Researcher: The target is the Ran-interacting Mog1 protein from Dothideomycetes.

Target sequence: MAANQFKTVELFGGAIIADIPATFEDVSQIRQVPDNQEVYLDKEGFSSIVFDILERVEKNNDIEALKYHLSDIVDEDAGQTTLHSTGSAFLSKMPTTTAMTLLATSPPGEKQRGRPNEPDFVGVLLIVVRLQQQKTDIVIAINVPHLPGSYVKEDVDPAAGKYGNLLEAGKLVKEKVLESFEIKDWGLFVQEA

Starting binder: MFESDEEARDAFIAAFAMMGNAKLFRQFLEQLEEQGGELSEKDIEFAERFAKKLEKAAEEARR

Here is the predicted structure of the unmutated complex.
């Protein structure tokens, strides 16, 4: 049951908190990340979660903003990403804040192609928290690579509503983040001229 | 244990490419290039743990 254990992490100097799986480790202990990012990698698997504080994008609606952020993450040159679902999300600690979510799958990037450890595809679960007054989009990306032999291929057909063990685990991570995500210090978003 | 600097670097790069976040991978690759492709002791330790994790997954896949 180690995969079901979660821990509360302090993000961006404690201005934001969230629960993530206990096996996820902070990448800043290995490499420097920009001040607007928090990056965690699963020490026991291959999944990751990235929190990005970005400028709010001006699109016709929240779904188009969500799609823009997905495109930014997967880089349109890298592959053919399939969008399986989109919709509104509910932040349990911030019930009046706009949040959007999606599930997508993407082939491996060109740098991975042909490697012995090349995943068959990567599941991407995204949460975008939209802060209109702060002119900010907080983008939370959960990446779930599907390595050959690490999942049952016949169980995974997202277009038919079949997710398999790895995507179901990623959906649990997403749900736990939605339940726990909270902005504790709004001073994080100070807008100076 | 890696047999060469190139093998260690390749394993390190593969770990971040595996994340499936192309934007983030490009960021880390640029950092490594700015450092002349040189890995720190922490980078090598991480790459070794990642490589062992891959070997374990491959063994389980063959069973």
């Amino acid at each position: 049951m180690a995969a079901n254990q979660f821990k509360t992490v302090e993000l961006f100097g404690g201005a934001i908190i969230a629960d993530i799986p206990a096996t996820f480790e902070d990448v800043s202990q290995i490499r420097q990340v920009p001040d607007n990012q928090e990056v965690y990698l699963d020490k026991e698997g291959f999944s990751s979660i990235v929190f990005d504080i970005l400028e709010r994008v001006e699109k016709n609606n929240d779904i188009e903003a969500l799609k823009y952020h997905l495109s930014d993450i997967v880089d349109e040159d890298a592959g053919q990403t399939t969008l399986h679902s989109t919709g509104s999300a509910f932040l349990s600690k911030m019930p009046t804040t706009t949040a959007m979510t999606l599930l997508a799958t993407s082939p491996p990037g060109e740098k991975q192609r042909g490697r012995p450890n090349e995943p068959d595809f990567v599941g991407v679960l995204l949460i975008v928290v939209r802060l209109q007054q702060q002119k900010t989009d907080i983008v939370i990306a959960i990446n779930v690579p599907h390595l050959p032999g690490s999942y049952v291929k016949e169980d995974v057909d997202p277009a038919a509503g079949k997710y398999g063990n790895l995507l179901e685990a990623g959906k649990l991570v997403k749900e736990k983040v939605l339940e726990s995500f909270e902005i504790k210090d709004w001073g994080l978003f100070v807008q100076e001229a | 244990m890696f047999e060469s600097d190139e093998e260690a670097r390749d394993a390190f790069i593969a770990a971040f490419a595996m994340m499936g976040n192309a934007k983030l991978f490009r960021q880390f690759l640029e950092q490594l290039e700015e450092q002349g492709g040189e890995l720190s002791e922490k980078d090598i330790e991480f790459a070794e743990r990642f490589a062992k994790k891959l070997e374990k997954a491959a063994e389980e896949a063959r069973r």

Modeller: All structures and binding changes here are computed, and none is confirmed by measurement.

Researcher: The first round makes A14N and F46R in the binder. Ala14 grazes target Arg115, while binder Phe46, in helix 3, rests on target Ile30 and Leu41. Is binding impaired?

Modeller: Yes, severely, in the prediction. Asn14 sits against target Arg115, but Arg46 keeps only target Ile30, and binder Phe28 loses target Val33. A charge probably suits this hydrophobic patch poorly, though either substitution could contribute.

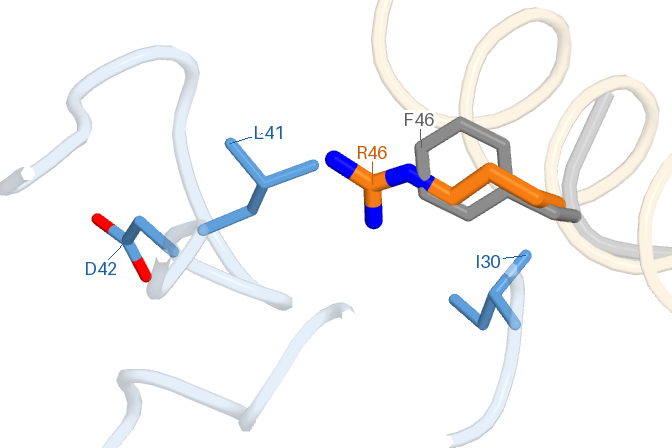
F46R beside target Ile30 and Leu41, with the old side chain gray, the new one orange and target residues blue. Each close-up shows one of several predicted models, with close polar atoms joined by dashes; the text goes by what most predictions agree on, which may be fewer bonds.

Researcher: Binder Phe12 touches target Arg31. Binder Lys53, in helix 3, lies along target Glu44, Gly45 and Phe46 and hydrogen-bonds to the target backbone at Asp42 and Gly45. Are F12Y and K53W tolerated without loss of affinity?

Modeller: No, predicted affinity falls. Tyr12 has no stable contact, and Trp53 meets target Gly45, Phe46 and Leu147 without the hydrogen bonds. Either loss may matter, and new contacts elsewhere apparently fail to compensate.

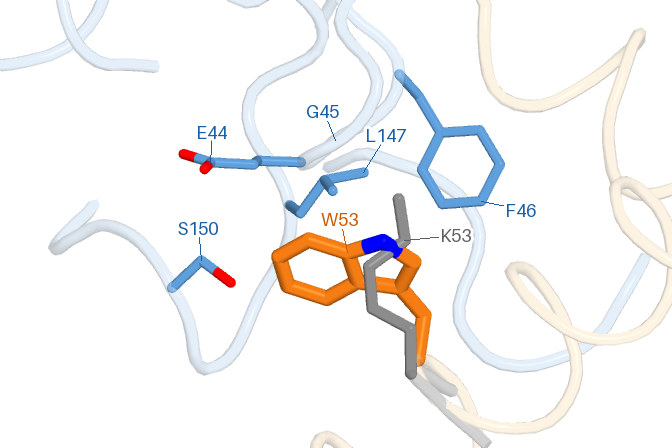
K53W near target Gly45, Phe46 and Leu147, with the old binder overlaid on the new pose.

Researcher: Binder Asn21, in a loop, touches target Ile73, and Lys53 has its original backbone bonds. In what direction, if any, would N21H with K53Q move binding?

Modeller: Predicted binding stays put, so the starting design remains the parent. His21 adds target Val50, while Gln53 keeps the bond to target Gly45 and the contact with target Phe46. A positive charge at 53 seems dispensable here.

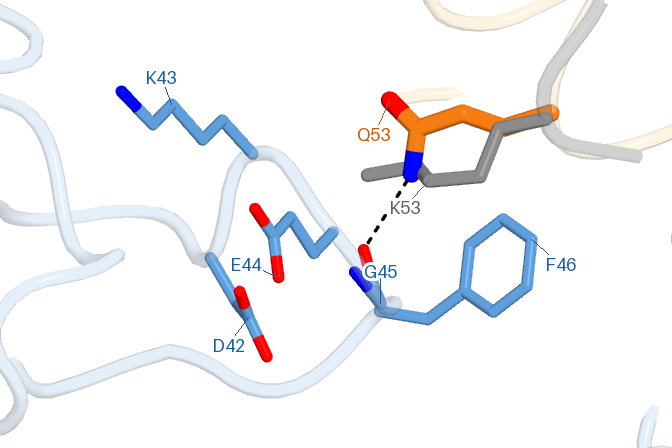
K53Q beside the target stretch from Asp42 to Phe46.

Researcher: In binder helix 3, Phe50 and Leu54 both lean on target Phe46, and Leu54 also reaches target Asn117. Is the F50T and L54S variant worse at binding than the parent?

Modeller: No, it is predicted to be equivalent, and the parent stays. Thr50 and Ser54 only brush target Phe46, and binder Ala57 loses it, suggesting that this hydrophobic packing contributes little.

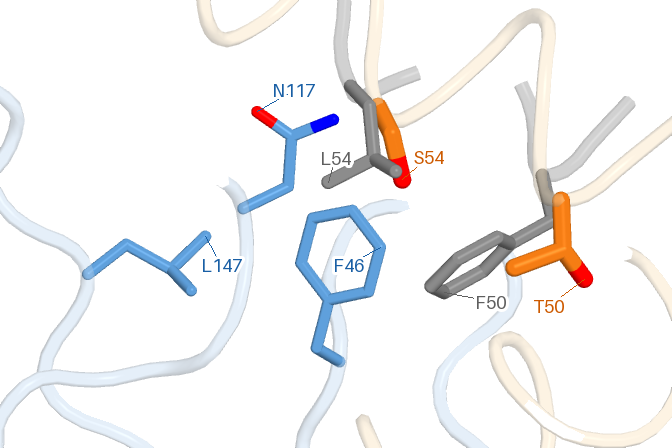
F50T and L54S with target Phe46, Asn117 and Leu147.

Researcher: In binder helix 1, Asp10 skims target Arg115, and Met18 nestles among target Phe46, Asn117, Pro119, Pro145 and Leu147. Do D10Y and M18Q impair binding?

Modeller: Yes, modelled binding weakens. Tyr10 gains target Arg115 and Pro116, but Gln18 just grazes target Pro145. A polar amide may be unwelcome in that largely nonpolar site, although the tyrosine could also be responsible.

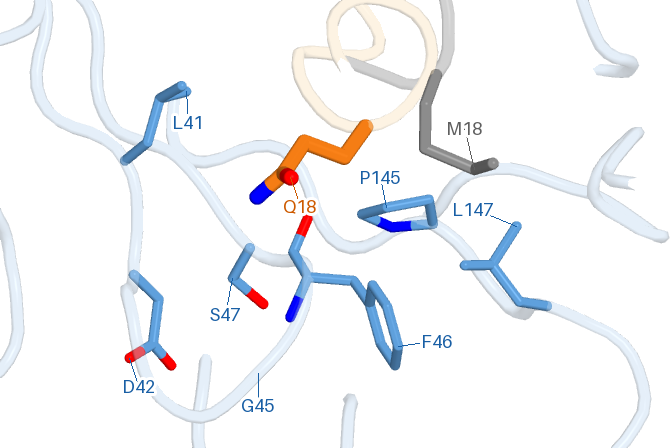
M18Q near target Phe46, Pro145 and Leu147.

Researcher: Next to that same Met18, binder Ala17 contacts target Gln112. Are A17I and M18A tolerated without loss of affinity?

Modeller: Yes, computed affinity is about unchanged, and neither is kept. Ile17 adds target Arg115, Ala18 hardly reaches its site, and binder Ala22 loses its backbone bond to target Ile73. Either methionine is dispensable or the isoleucine makes up for it.

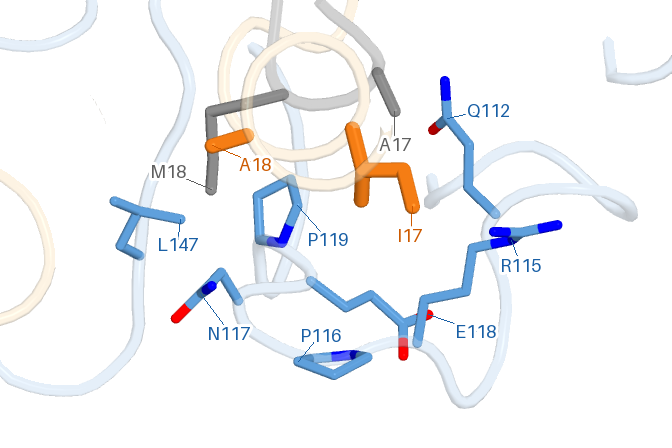
A17I and M18A with target Gln112, Arg115, Asn117 and Pro119.

Researcher: Binder Phe28, in helix 2, covers target Val27, Arg31 and Val33, while binder Lys53 bonds to the target backbone. Which way, if any, would F28L with K53L move binding?

Modeller: Neither way, by prediction, so the parent stands. Leu28 retains only target Arg31. Leu53 follows target Glu44, Gly45 and Phe46 without hydrogen bonds, so those bonds appear inessential in this parent.

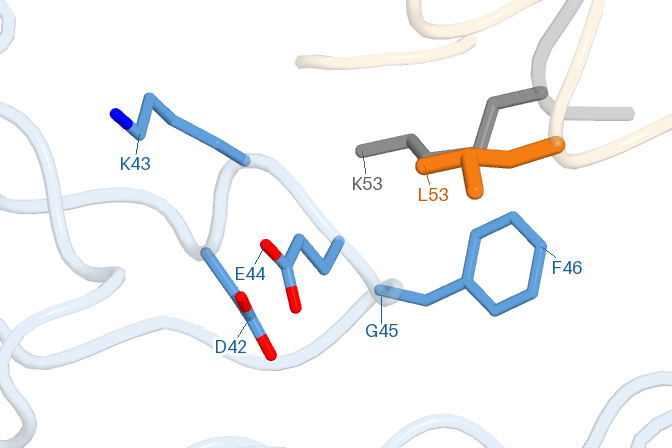
K53L alongside target Glu44, Gly45 and Phe46.

Researcher: Binder Ala22, in helix 2, touches target Val74 and shares a backbone hydrogen bond with target Ile73. Binder Lys53 still lies by target Gly45. Is the A22R and K53R variant worse at binding than the parent?

Modeller: No, it is predicted to bind better and becomes the parent. Arg22 keeps alanine's contacts and adds salt bridges to target Glu76 and Asp77. Arg53 spans target Lys43 to Phe46, bonding to the backbone at Lys43 and Gly45. Charge pairing with the acidic loop is a plausible reason, but neither substitution is tested alone.

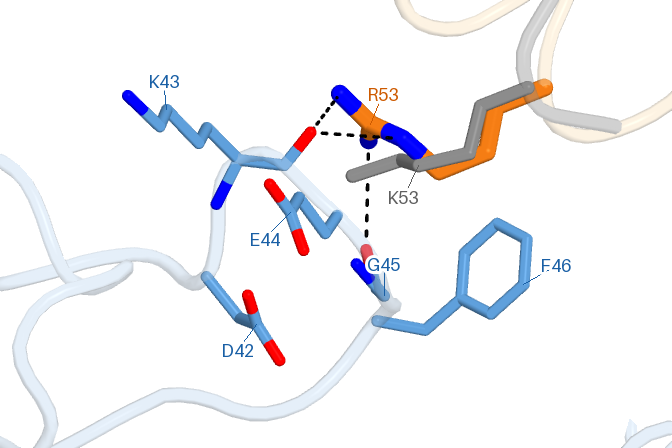
K53R with target Lys43, Glu44, Gly45 and Phe46.

Researcher: Binder Lys23, in helix 2, lies against target Asp72 and Ile73, with a salt bridge to the first and a backbone bond to the second. Binder Ala61 touches target Pro148. Is binding impaired by K23F with A61G?

Modeller: Yes, the predicted loss is large. Phe23 only skims target Gln37 and Ile73, with both polar links gone, and Gly61 grazes target Gly149. A phenyl ring cannot replace the charge pair, and glycine may also loosen helix 3.

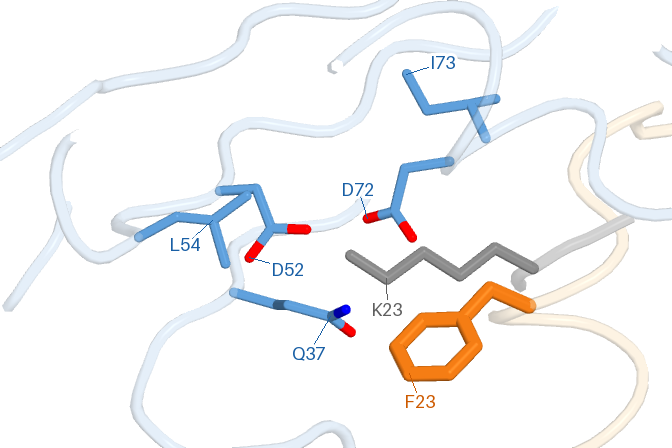
K23F near target Gln37, Asp72 and Ile73.

Researcher: Binder loop residue Leu39 brushes target Arg31, and binder Arg53 bonds to the backbone of target Lys43 and Gly45. Are L39A and R53M tolerated without loss of affinity?

Modeller: No, expected affinity drops sharply. Met53 keeps most of the packing but no hydrogen bonds. Ala39 makes no lasting contact, and target Arg31 loses its bond to binder Gln31 and its packing with binder Asp43. Since leucine at 53 is tolerated in the earlier parent, a disturbance from L39A may share the blame.

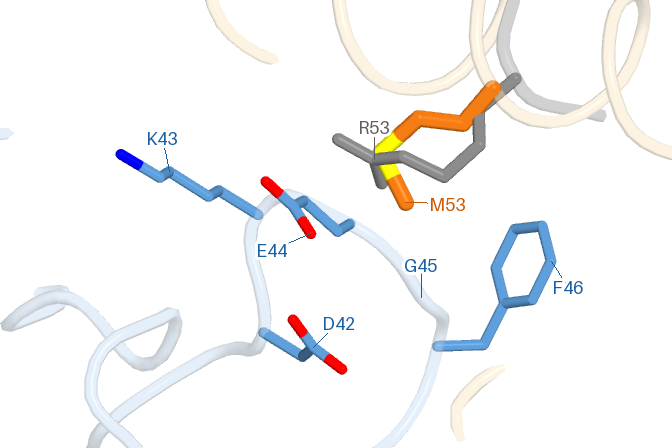
R53M beside target Lys43, Gly45 and Phe46.

Researcher: In this parent, Ala17 has no stable target contact, and binder Phe46 rests on target Ile30 and Leu41. In what direction, if any, would A17V with F46L move binding?

Modeller: Steeply downward, the prediction says. Val17 also lacks a partner, while Leu46 holds target Ile30 but loses Leu41, as arginine does. The ring's reach across both residues probably matters.

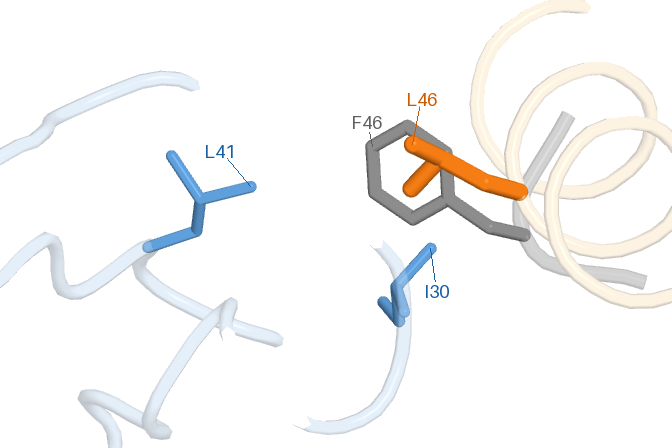
F46L with target Ile30 and Leu41.

Researcher: Binder Gln35 hydrogen-bonds to target Arg31, and binder Asp43 sits against that arginine in a salt bridge. Is the Q35N and D43E variant worse at binding than the parent?

Modeller: Yes, it is computed to be worse. The shorter Asn35 loses its contact, while the longer Glu43 keeps the bridge but leans on target Ile30. Both substitutions preserve the chemistry, so side-chain length seems important around target Arg31.

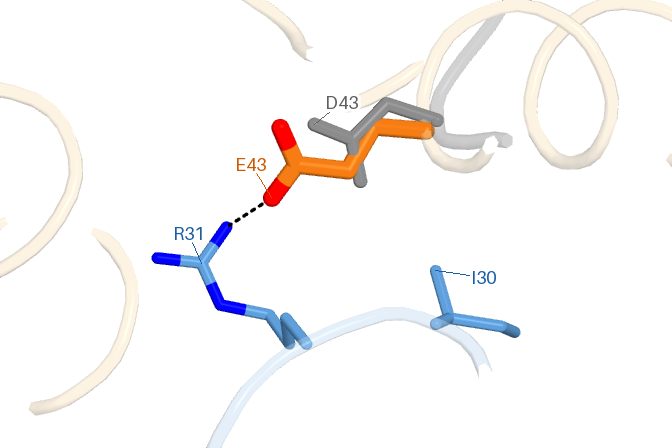
D43E beside target Ile30 and Arg31.

Researcher: Binder Leu32, in helix 2, lightly touches target Arg31, and binder Phe46 spans target Ile30 and Leu41. Do L32W and F46Y impair binding?

Modeller: Yes, predicted binding is weaker. Tyr46 keeps both contacts. Trp32 settles against target Arg31, which loses its bond to binder Gln31 and its packing with binder Asp43. Tryptophan may crowd that network, or the tyrosine hydroxyl may suit the nonpolar patch poorly.

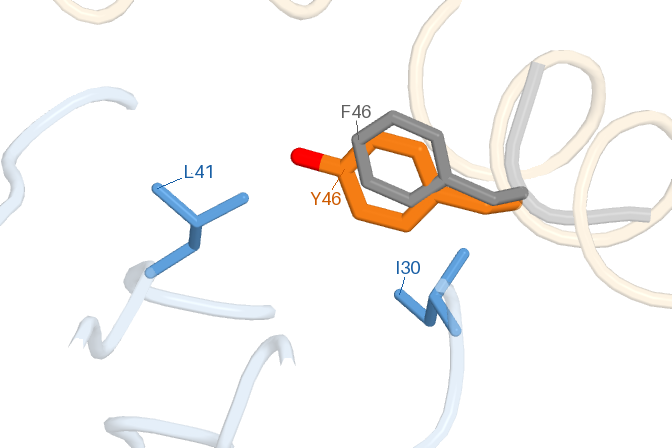
F46Y next to target Ile30 and Leu41.

Researcher: Binder Phe16 grazes target Leu41, and binder Lys23 holds target Asp72 and Ile73. Are F16L and K23H tolerated without loss of affinity?

Modeller: No, modelled affinity declines. Leu16 has no steady partner, and His23 scarcely reaches target Asp72. Histidine is shorter than lysine and mostly neutral, so the missing salt bridge and backbone bond are likely causes, as with K23F.

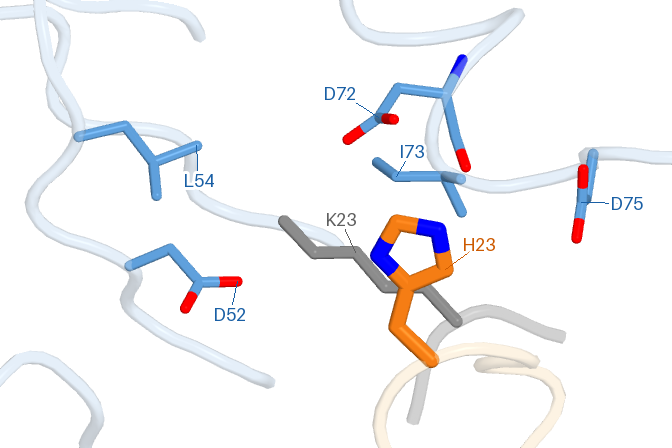
K23H near target Asp72, Ile73 and Asp75.

Researcher: In binder helix 1, Met19 rests on target Leu41, which Phe16 only brushes. Which way, if any, would F16W with M19I move binding?

Modeller: Upward, by prediction, and both are kept. Trp16 reaches target Val27, Ile19 retains target Leu41, and binder Lys42 gains a hydrogen bond to the backbone of target Gln29. Fuller hydrophobic coverage may explain the gain, though the two substitutions cannot be separated.

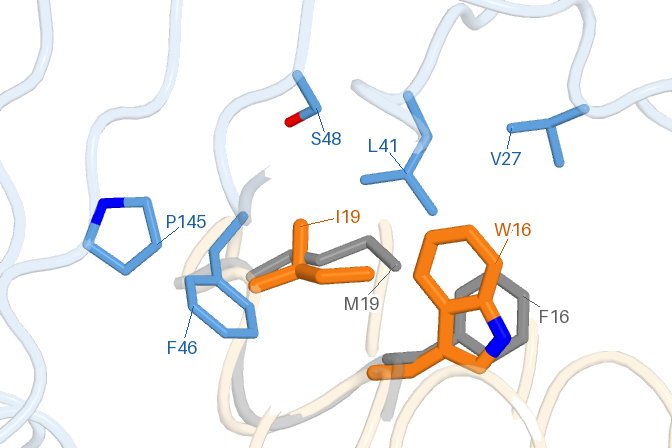
F16W and M19I with target Val27, Leu41 and Phe46.

Researcher: Which design is best overall?

Modeller: The one carrying F16W, M19I, A22R and K53R. It is predicted to bind far better than the start, with a confidently modelled interface.

Final binder: MFESDEEARDAFIAAWAMIGNRKLFRQFLEQLEEQGGELSEKDIEFAERFAKRLEKAAEEARR

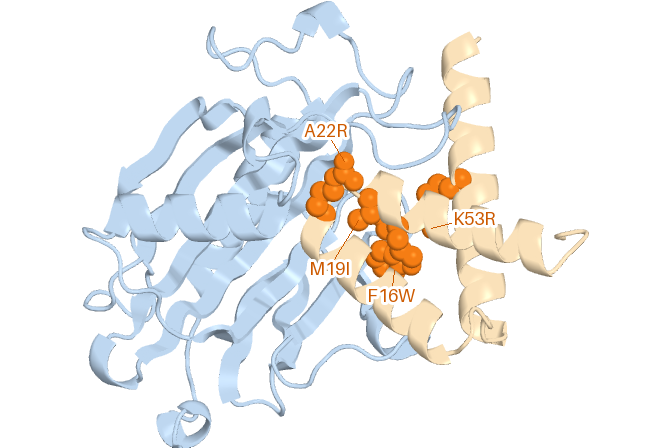
The final complex, with the target pale blue, the binder pale orange and side chains that differ from the start as orange spheres.

Researcher: What does this target want from a binder?

Modeller: Because substitutions come in pairs, each preference is an inference. The predictions favor positive side chains early in helix 2, facing the target's acidic stretch: binder Lys23 to target Asp72, binder Arg22 to target Glu76 and Asp77, and the unvaried binder Arg26 to target Asp75. They also favor hydrophobic cover for target Val27, Ile30 and Leu41, supplied by binder Trp16, Ile19 and Phe46.

Target Arg31 appears best served by polar partners of matching length, binder Gln31, Gln35 and Asp43. Binder Arg53 suits the target backbone around Gly45, while bulk at binder positions 18, 28, 50 and 54 seems negotiable.

The predictions argue against replacing binder Phe46, even with leucine or tyrosine, removing the charge at binder position 23, or resizing the side chains around target Arg31.